Antibody variants against a Pseudomonas KTSC domain-containing protein

The target, a KTSC domain-containing protein from Pseudomonas: MGMHKGEAFASRDIYLDYDFEAVTYRWDHRTALIYVRFYGTAECPEPVAYHNRLFNDALRFGREISREEYERGFPFR

The starting binder, an antibody Fv: VH: QVQLVQSGAEVKKPGASVKVSCKAFGYTFTISNMHWVRQAPGQGLEWVGWILPISGFTRYAQKFQGRVTMTRDTSISTAYMELSRLRSDDTAVYYCARLASFFSGAFGSWGQGTMVTVSS VL: DIQMTQSPSSVSASVGDRVTIACQASQYVDIGVNWYQQRPGKAPQLLIYKASNLASGVPSRFSGSGSGTDFTLTINSLQPEDFATYYCQQYNKGKYTFGGGTKLEIK

Backbone model:
Amino acid sequence: MGMHKGEAFASRDIYLDYDFEAVTYRWDHRTALIYVRFYGTAECPEPVAYHNRLFNDALRFGREISREEYERGFPFR
Amino acid sequence: QVQLVQSGAEVKKPGASVKVSCKAFGYTFTISNMHWVRQAPGQGLEWVGWILPISGFTRYAQKFQGRVTMTRDTSISTAYMELSRLRSDDTAVYYCARLASFFSGAFGSWGQGTMVTVSS
Amino acid sequence: DIQMTQSPSSVSASVGDRVTIACQASQYVDIGVNWYQQRPGKAPQLLIYKASNLASGVPSRFSGSGSGTDFTLTINSLQPEDFATYYCQQYNKGKYTFGGGTKLEIK
């Protein structure tokens, strides 16, 4: 379970990078859905559950990134 | 559980290329990096790079840029590493490996290794 | 890039001995180092992750310690199966680097 379900998650989108598994995530605060974007791909259209293990690992041990970084796609050129 | 099974030993002449395969079992192949690590006889371990199977995106160690190509066939859960313009100092055991699930950067699963011998 | 220096390059010891192997990073290592055992003709096997955590199935006679740039692997009461080569390894900014190895031989 991620440790930060507070007011920040209710008020803004959050973007995470988890380099160990070559994956990034977008939290959509308006729909309360999580989206996945693997390095070198487009964002997956299917959301993942908030108890998804890789998402919780990214939340705990990854790094927060900007919307621009997420939309550019990883790794940076 | 997780099992990585590699292709058999290869003998090559200098200047040739070699392509080693690694078939994966026991996890979702497409969403987990496959790493390659080599070991020359009597020497230590050397990281070569990784491929992310879902996209085919790769990251290579600087030393191997321009000579290594990593690919995969997701229909048979198999990763490949091709090394070109072989030299005698490319003689090594080549391992595929997968990171452990606890975010340590540690290689928790290893293939059995593929001996590649480069000799005239 | 971070360089990893292991010492000693080899050590002779007897069954029952206590052995300590050192690993030094050229720069600070945030998450610590990982340790592997490699028996002749076999693939490496993970022993210790993040400096001090035992991997599943590893006997308690193995322990790891250290932080920053200096790390150690300790084997208490050596057993016959412990005669192997040991490697430390780090991850930093997308790069994986191994130490040169320490061969543990029977005296």

The site includes target residues Tyr18 to Ala22, a patch around Phe38 and Tyr39, helical residues such as Leu54 and Asp57, and the loop residue Pro75. Binder residues are marked heavy or light and numbered sequentially along each chain. All structures and binding effects here are computed, and none is tested experimentally. Each trial edits the current lead, initially the starting binder.

1. Is predicted binding preserved, improved, or reduced following light Y91N in CDR-L3? Greatly reduced. Light Tyr91 hydrogen-bonds to target Asp19 and rests against Phe20, whereas the variant cannot be placed reliably. Asparagine is probably too short to do both jobs.

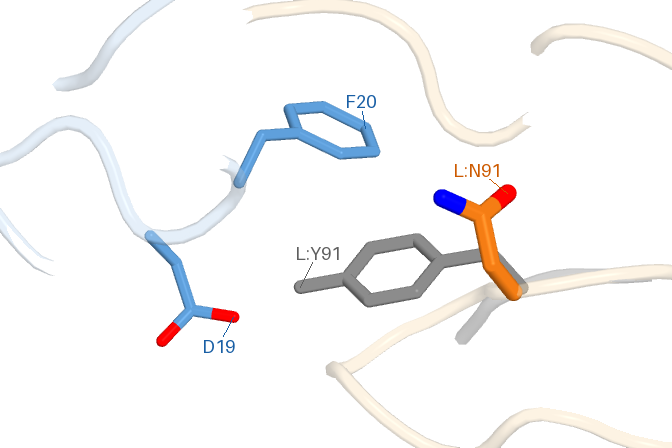
Light Y91N is overlaid on the earlier pose, with the old side chain gray, the new one orange, and target Asp19 and Phe20 blue. Only one of the repeated predictions is pictured each time, with dashes for its possible hydrogen bonds; the text goes by what most predictions agree on, which may be fewer bonds.

2. How is modeled binding affected by heavy R59L in CDR-H2? Very positively, making this the current lead. Arginine's salt bridge to target Asp19 disappears, and leucine finds no stable partner. The benefit may be indirect: heavy Ile31 now meets target Leu54, heavy Asn33 gains a backbone hydrogen bond to target Glu21, and light Tyr91 settles against target Asp19.

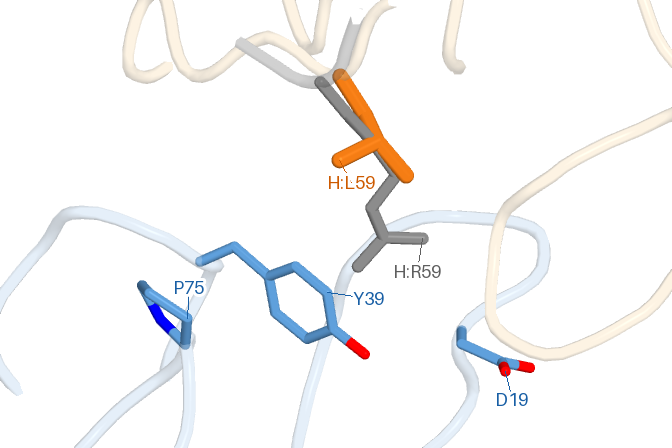
Heavy R59L is shown with target Asp19, Tyr39 and Pro75.

3. How does light Y91H change predicted binding? It erodes it severely. Tyrosine's contacts with target Asp19 and Phe20 give way to an uncertain pose, suggesting that a smaller, more polar ring cannot substitute.

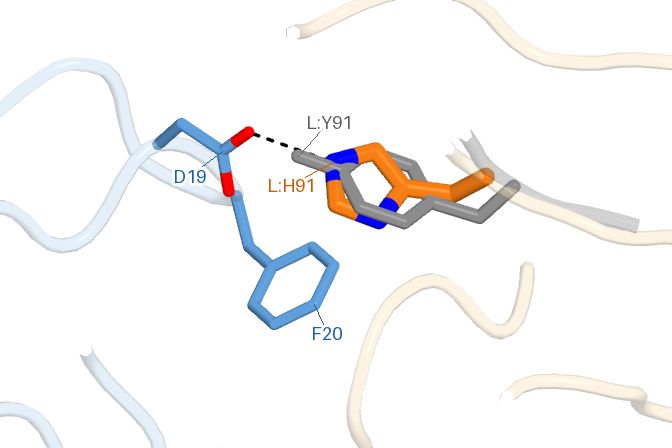
Light Y91H is shown with target Asp19 and Phe20.

4. Do heavy S32A in CDR-H1 and heavy L52P in CDR-H2 compromise binding? Yes, badly, by prediction. Heavy Ser32 only grazes target Glu21, while heavy Leu52 lies against target Ala22 and Phe38; the variant has no dependable pose. Proline may distort the loop, but neither edit is tested alone.

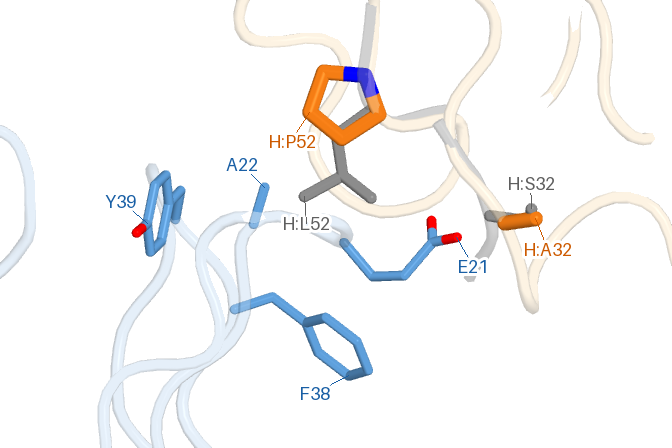
Heavy L52P and S32A are overlaid on the earlier pose beside target Glu21, Ala22, Phe38 and Tyr39.

5. Would heavy N33P in CDR-H1 with light K93S in CDR-L3 likely compromise the binder's hold? Unlikely; the predicted hold stays about the same, and the current lead stands. Proline keeps asparagine's packing against target Glu21 but loses its hydrogen bonds to Glu21 and the Phe20 backbone, so these seem dispensable here. Light position 93 only skims the target either way.

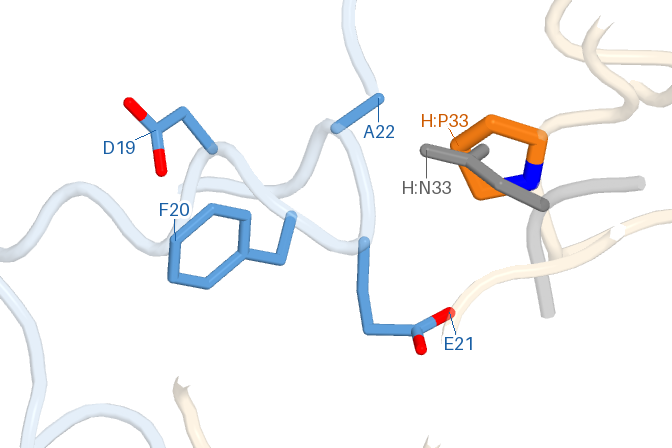
Heavy N33P is shown with target Asp19 through Ala22.

6. Is computed binding preserved, improved, or reduced following heavy F102G in CDR-H3? Improved, and the edit is carried forward. Phenylalanine has no lasting contact, whereas glycine's backbone hydrogen-bonds to target Tyr18. Shedding an idle ring may let the loop approach.

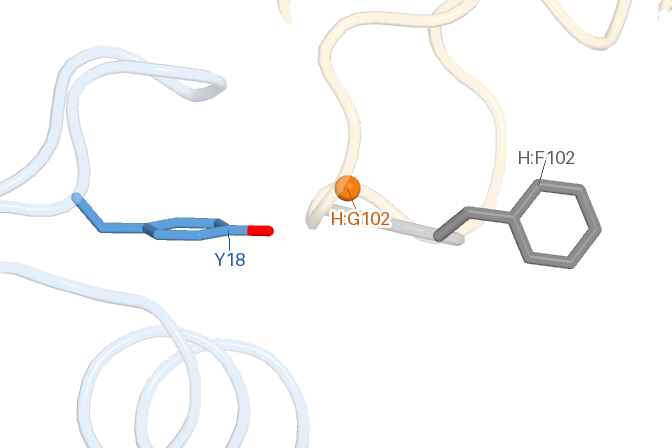
Heavy F102G is shown near target Tyr18, with the old binder overlaid on the new pose.

7. How is predicted binding affected by heavy N33S? Very negatively. Serine hydrogen-bonds to target Glu21 but gives up packing against it, along with the bond to the Phe20 backbone. Since proline also lacks that bond and is tolerated, lost packing is the likelier cause.

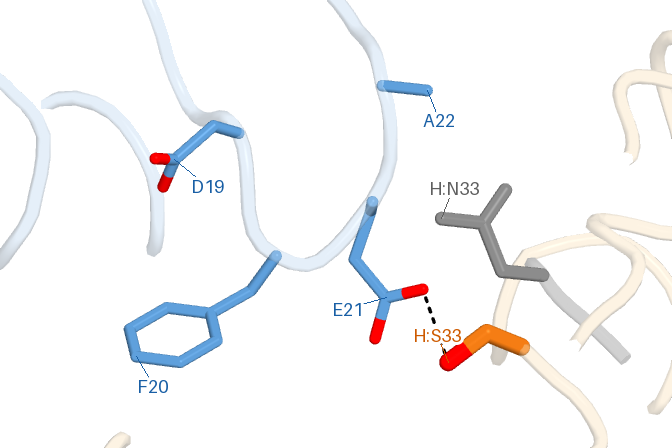
Heavy N33S is shown with target Asp19 through Ala22.

8. Briefly, how do heavy F57W in CDR-H2 and light Y91V change modeled binding? They erode it sharply. Heavy Phe57 lies against target Tyr39 and Gly40, and light Tyr91 against target Asp19 and Phe20, but the variant docks inconclusively. Trials 1 and 3 suggest that losing tyrosine could suffice, leaving tryptophan's effect unknown.

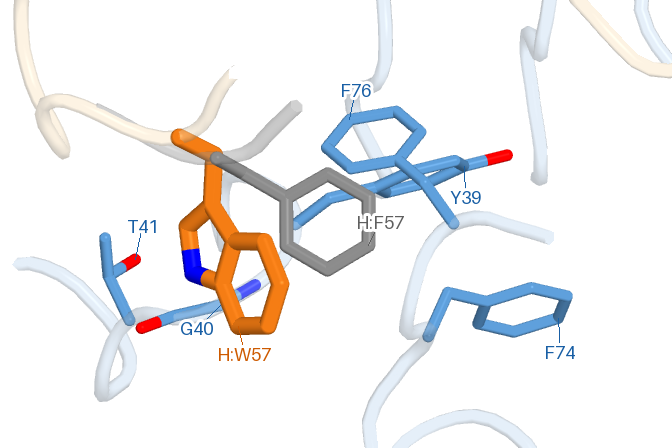
Heavy F57W is shown with target Tyr39, Gly40, Thr41, Phe74 and Phe76.

9. Do heavy N33T and light K93H compromise binding? Yes, predicted binding is compromised. Threonine loses the bond to the target Phe20 backbone but bonds to and packs against Glu21. That packing may explain a milder setback than serine's. Light position 93 remains peripheral, though its contribution cannot be separated.

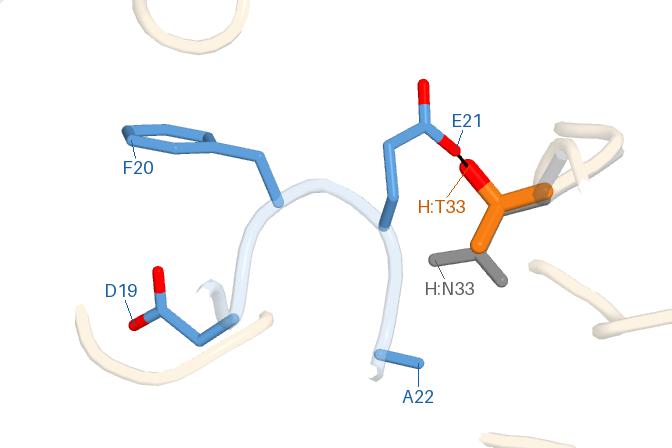
Heavy N33T is shown with target Asp19 through Ala22.

10. Would heavy S55T in CDR-H2 likely compromise the hold? Yes, it is expected to loosen. Threonine keeps contact with target Thr41 and adds Phe38, but forfeits serine's hydrogen bond to the Tyr39 backbone. The extra methyl may crowd this spot.

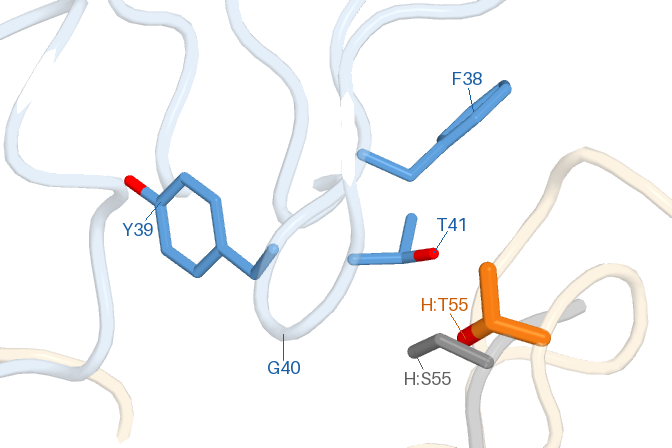
Heavy S55T is shown with target Phe38 through Thr41.

11. Is predicted binding preserved, improved, or reduced following heavy G105D in CDR-H3? Reduced. Glycine only brushes target Phe20, while aspartate presses against it. Holding a charge against a nonpolar ring probably costs more than the contact returns.

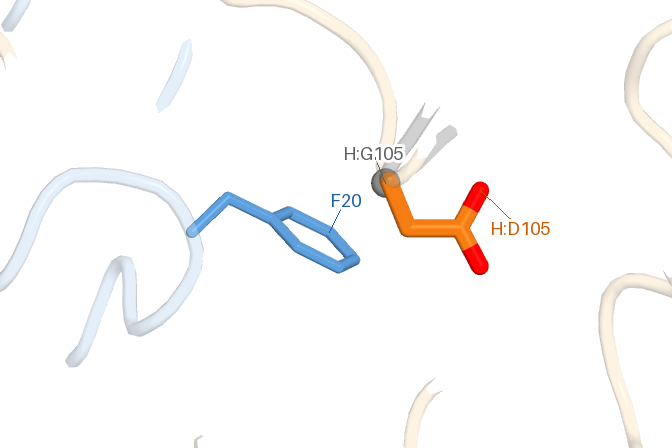
Heavy G105D is shown with target Phe20.

12. How is computed binding affected by heavy F57L together with heavy S104G in CDR-H3? Positively, and both enter the current lead. Leucine retains target Tyr39 but releases Gly40, and heavy position 104 still just grazes target Phe20. Heavy Ser101 gains a hydrogen bond to target Asp57 as heavy Gly102 loses its bond to target Tyr18. CDR-H3 seems to resettle, though neither edit can be credited alone.

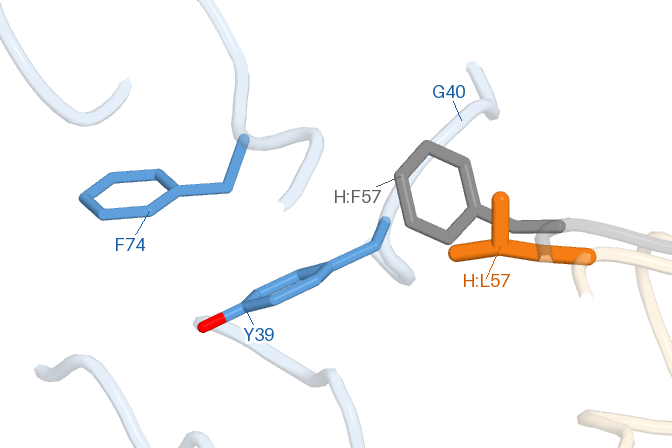
Heavy F57L is shown with target Tyr39, Gly40 and Phe74.

13. In short, how does heavy S55D change predicted binding? It erodes it drastically. In the current lead, serine only lightly touches target Tyr39 and Thr41, yet aspartate leaves no trustworthy pose. A larger, charged group may fit poorly so near the target's backbone.

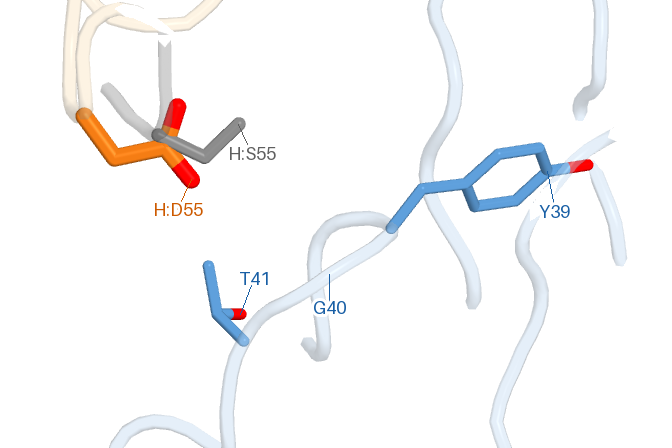
Heavy S55D is overlaid on the earlier pose beside target Tyr39, Gly40 and Thr41.

14. Do heavy S32Y, L59R and F103S, one in each heavy CDR, compromise binding? They don't; they strengthen predicted binding, and all are kept. Heavy Tyr32 trades serine's hydrogen bond to target Glu21 for packing against Glu21 and Leu54, a plausible but unisolated source of the gain. The restored heavy Arg59 loses leucine's contact with target Phe76 without regaining its salt bridge. Heavy Ser103 gives up only a faint touch on target Phe61.

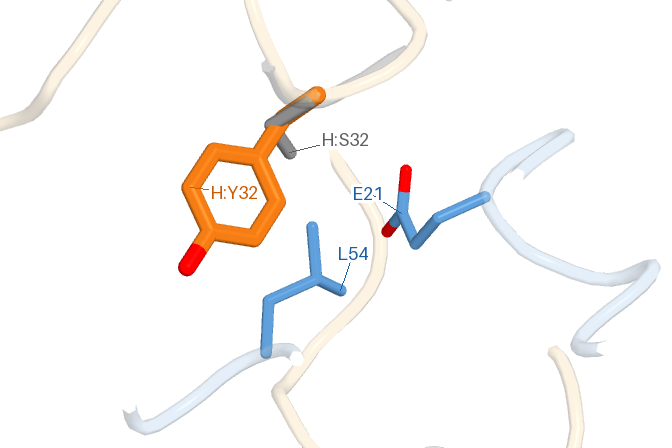
Heavy S32Y is shown with target Glu21 and Leu54.

15. Would heavy L57K likely compromise the hold? Yes, the modeled hold is far weaker. Leucine sits against target Tyr39 and Pro75, while lysine shifts to Gly40 and Phe76. Heavy Asn33 and Ser55 also lose their bonds to the backbones of target Phe20 and Tyr39, respectively. This patch appears to prefer a nonpolar partner.

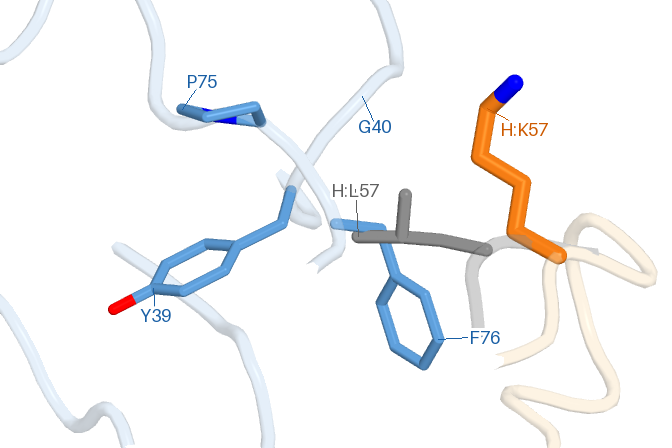
Heavy L57K is shown with target Tyr39, Gly40, Pro75 and Phe76.

16. Is predicted binding preserved, improved, or reduced following heavy Y32K, S55T and, in CDR-H3, L99S? Reduced. Heavy Lys32 forms a salt bridge with target Glu21 but leaves Leu54, and heavy Ser99 hydrogen-bonds to target Glu21 instead of covering Phe20. Heavy Thr55 again loses the bond to target Tyr39. That edit is harmful alone in trial 10, so the others' share is uncertain.

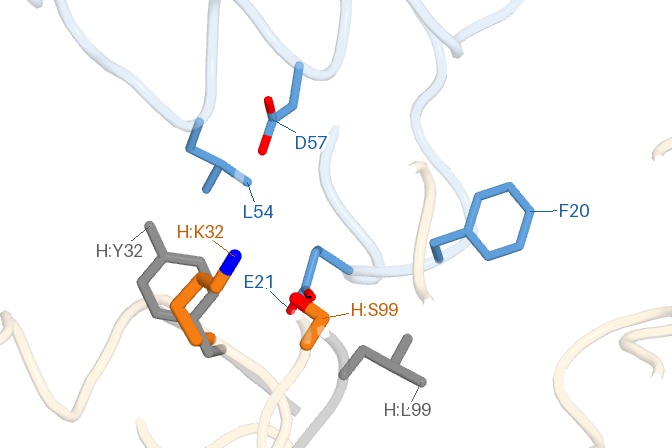
Heavy Y32K and L99S are shown with target Phe20, Glu21, Leu54 and Asp57.

17. How is modeled binding affected by heavy G105T? It isn't, really, so the current lead stays. Threonine leans on target Phe20, which glycine only brushes, and the hydrogen bond to target Asp57 passes from heavy Ser101 to the heavy Gly102 backbone. This tolerance suggests that aspartate's problem is charge more than size.

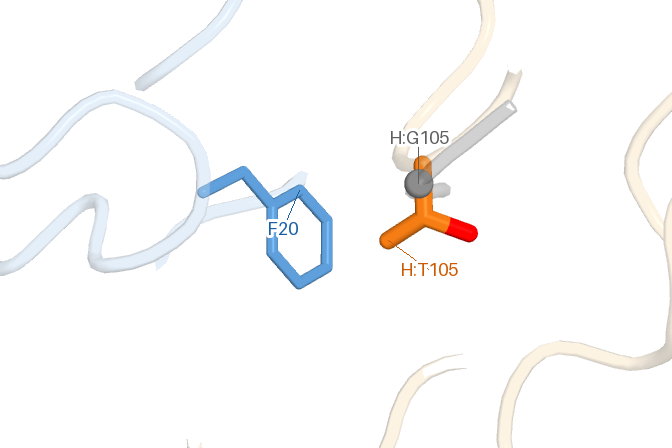
Heavy G105T is shown with target Phe20.

The best design overall comes from trial 14: VH: QVQLVQSGAEVKKPGASVKVSCKAFGYTFTIYNMHWVRQAPGQGLEWVGWILPISGLTRYAQKFQGRVTMTRDTSISTAYMELSRLRSDDTAVYYCARLASGSGGAFGSWGQGTMVTVSS VL: DIQMTQSPSSVSASVGDRVTIACQASQYVDIGVNWYQQRPGKAPQLLIYKASNLASGVPSRFSGSGSGTDFTLTINSLQPEDFATYYCQQYNKGKYTFGGGTKLEIK

It carries heavy S32Y, F57L, F102G, F103S and S104G, with heavy position 59 back at arginine. It is predicted to bind far better than the start, through a confidently modeled interface.

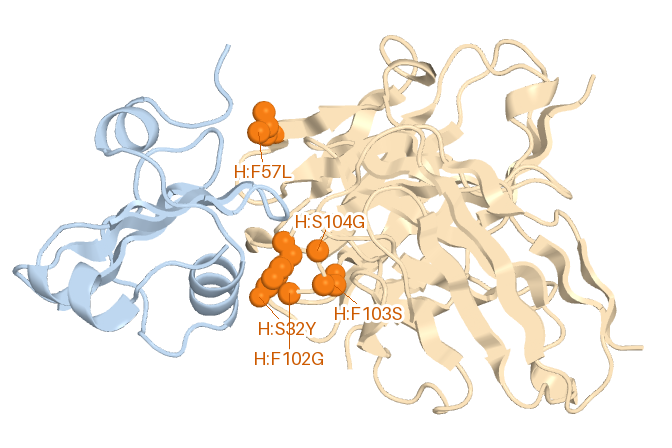
The final complex shows the target pale blue, the binder pale orange, and side chains that differ from the start as orange spheres.

The predictions favor surrounding target Phe20 with light Ile31, heavy Leu99 and light Tyr91, which also hydrogen-bonds to target Asp19. Beside target Glu21, they favor heavy Asn33, with proline apparently tolerated, and heavy Tyr32, which also reaches target Leu54. Hydrophobic heavy Ile31, Leu52 and Ile54 cover target Phe38, heavy Trp50 meets target Ala22, and heavy Leu57 meets target Tyr39 and Pro75. Small residues complete the fit: heavy Ser55 at the target Tyr39 backbone, heavy Ser101 at target Asp57, and heavy Gly102 next to it.

The predictions disfavor replacing light Tyr91, serine at heavy 33, threonine or aspartate at heavy 55, lysine at heavy 57, aspartate at heavy 105 and, less certainly, threonine at heavy 33 and proline at heavy 52.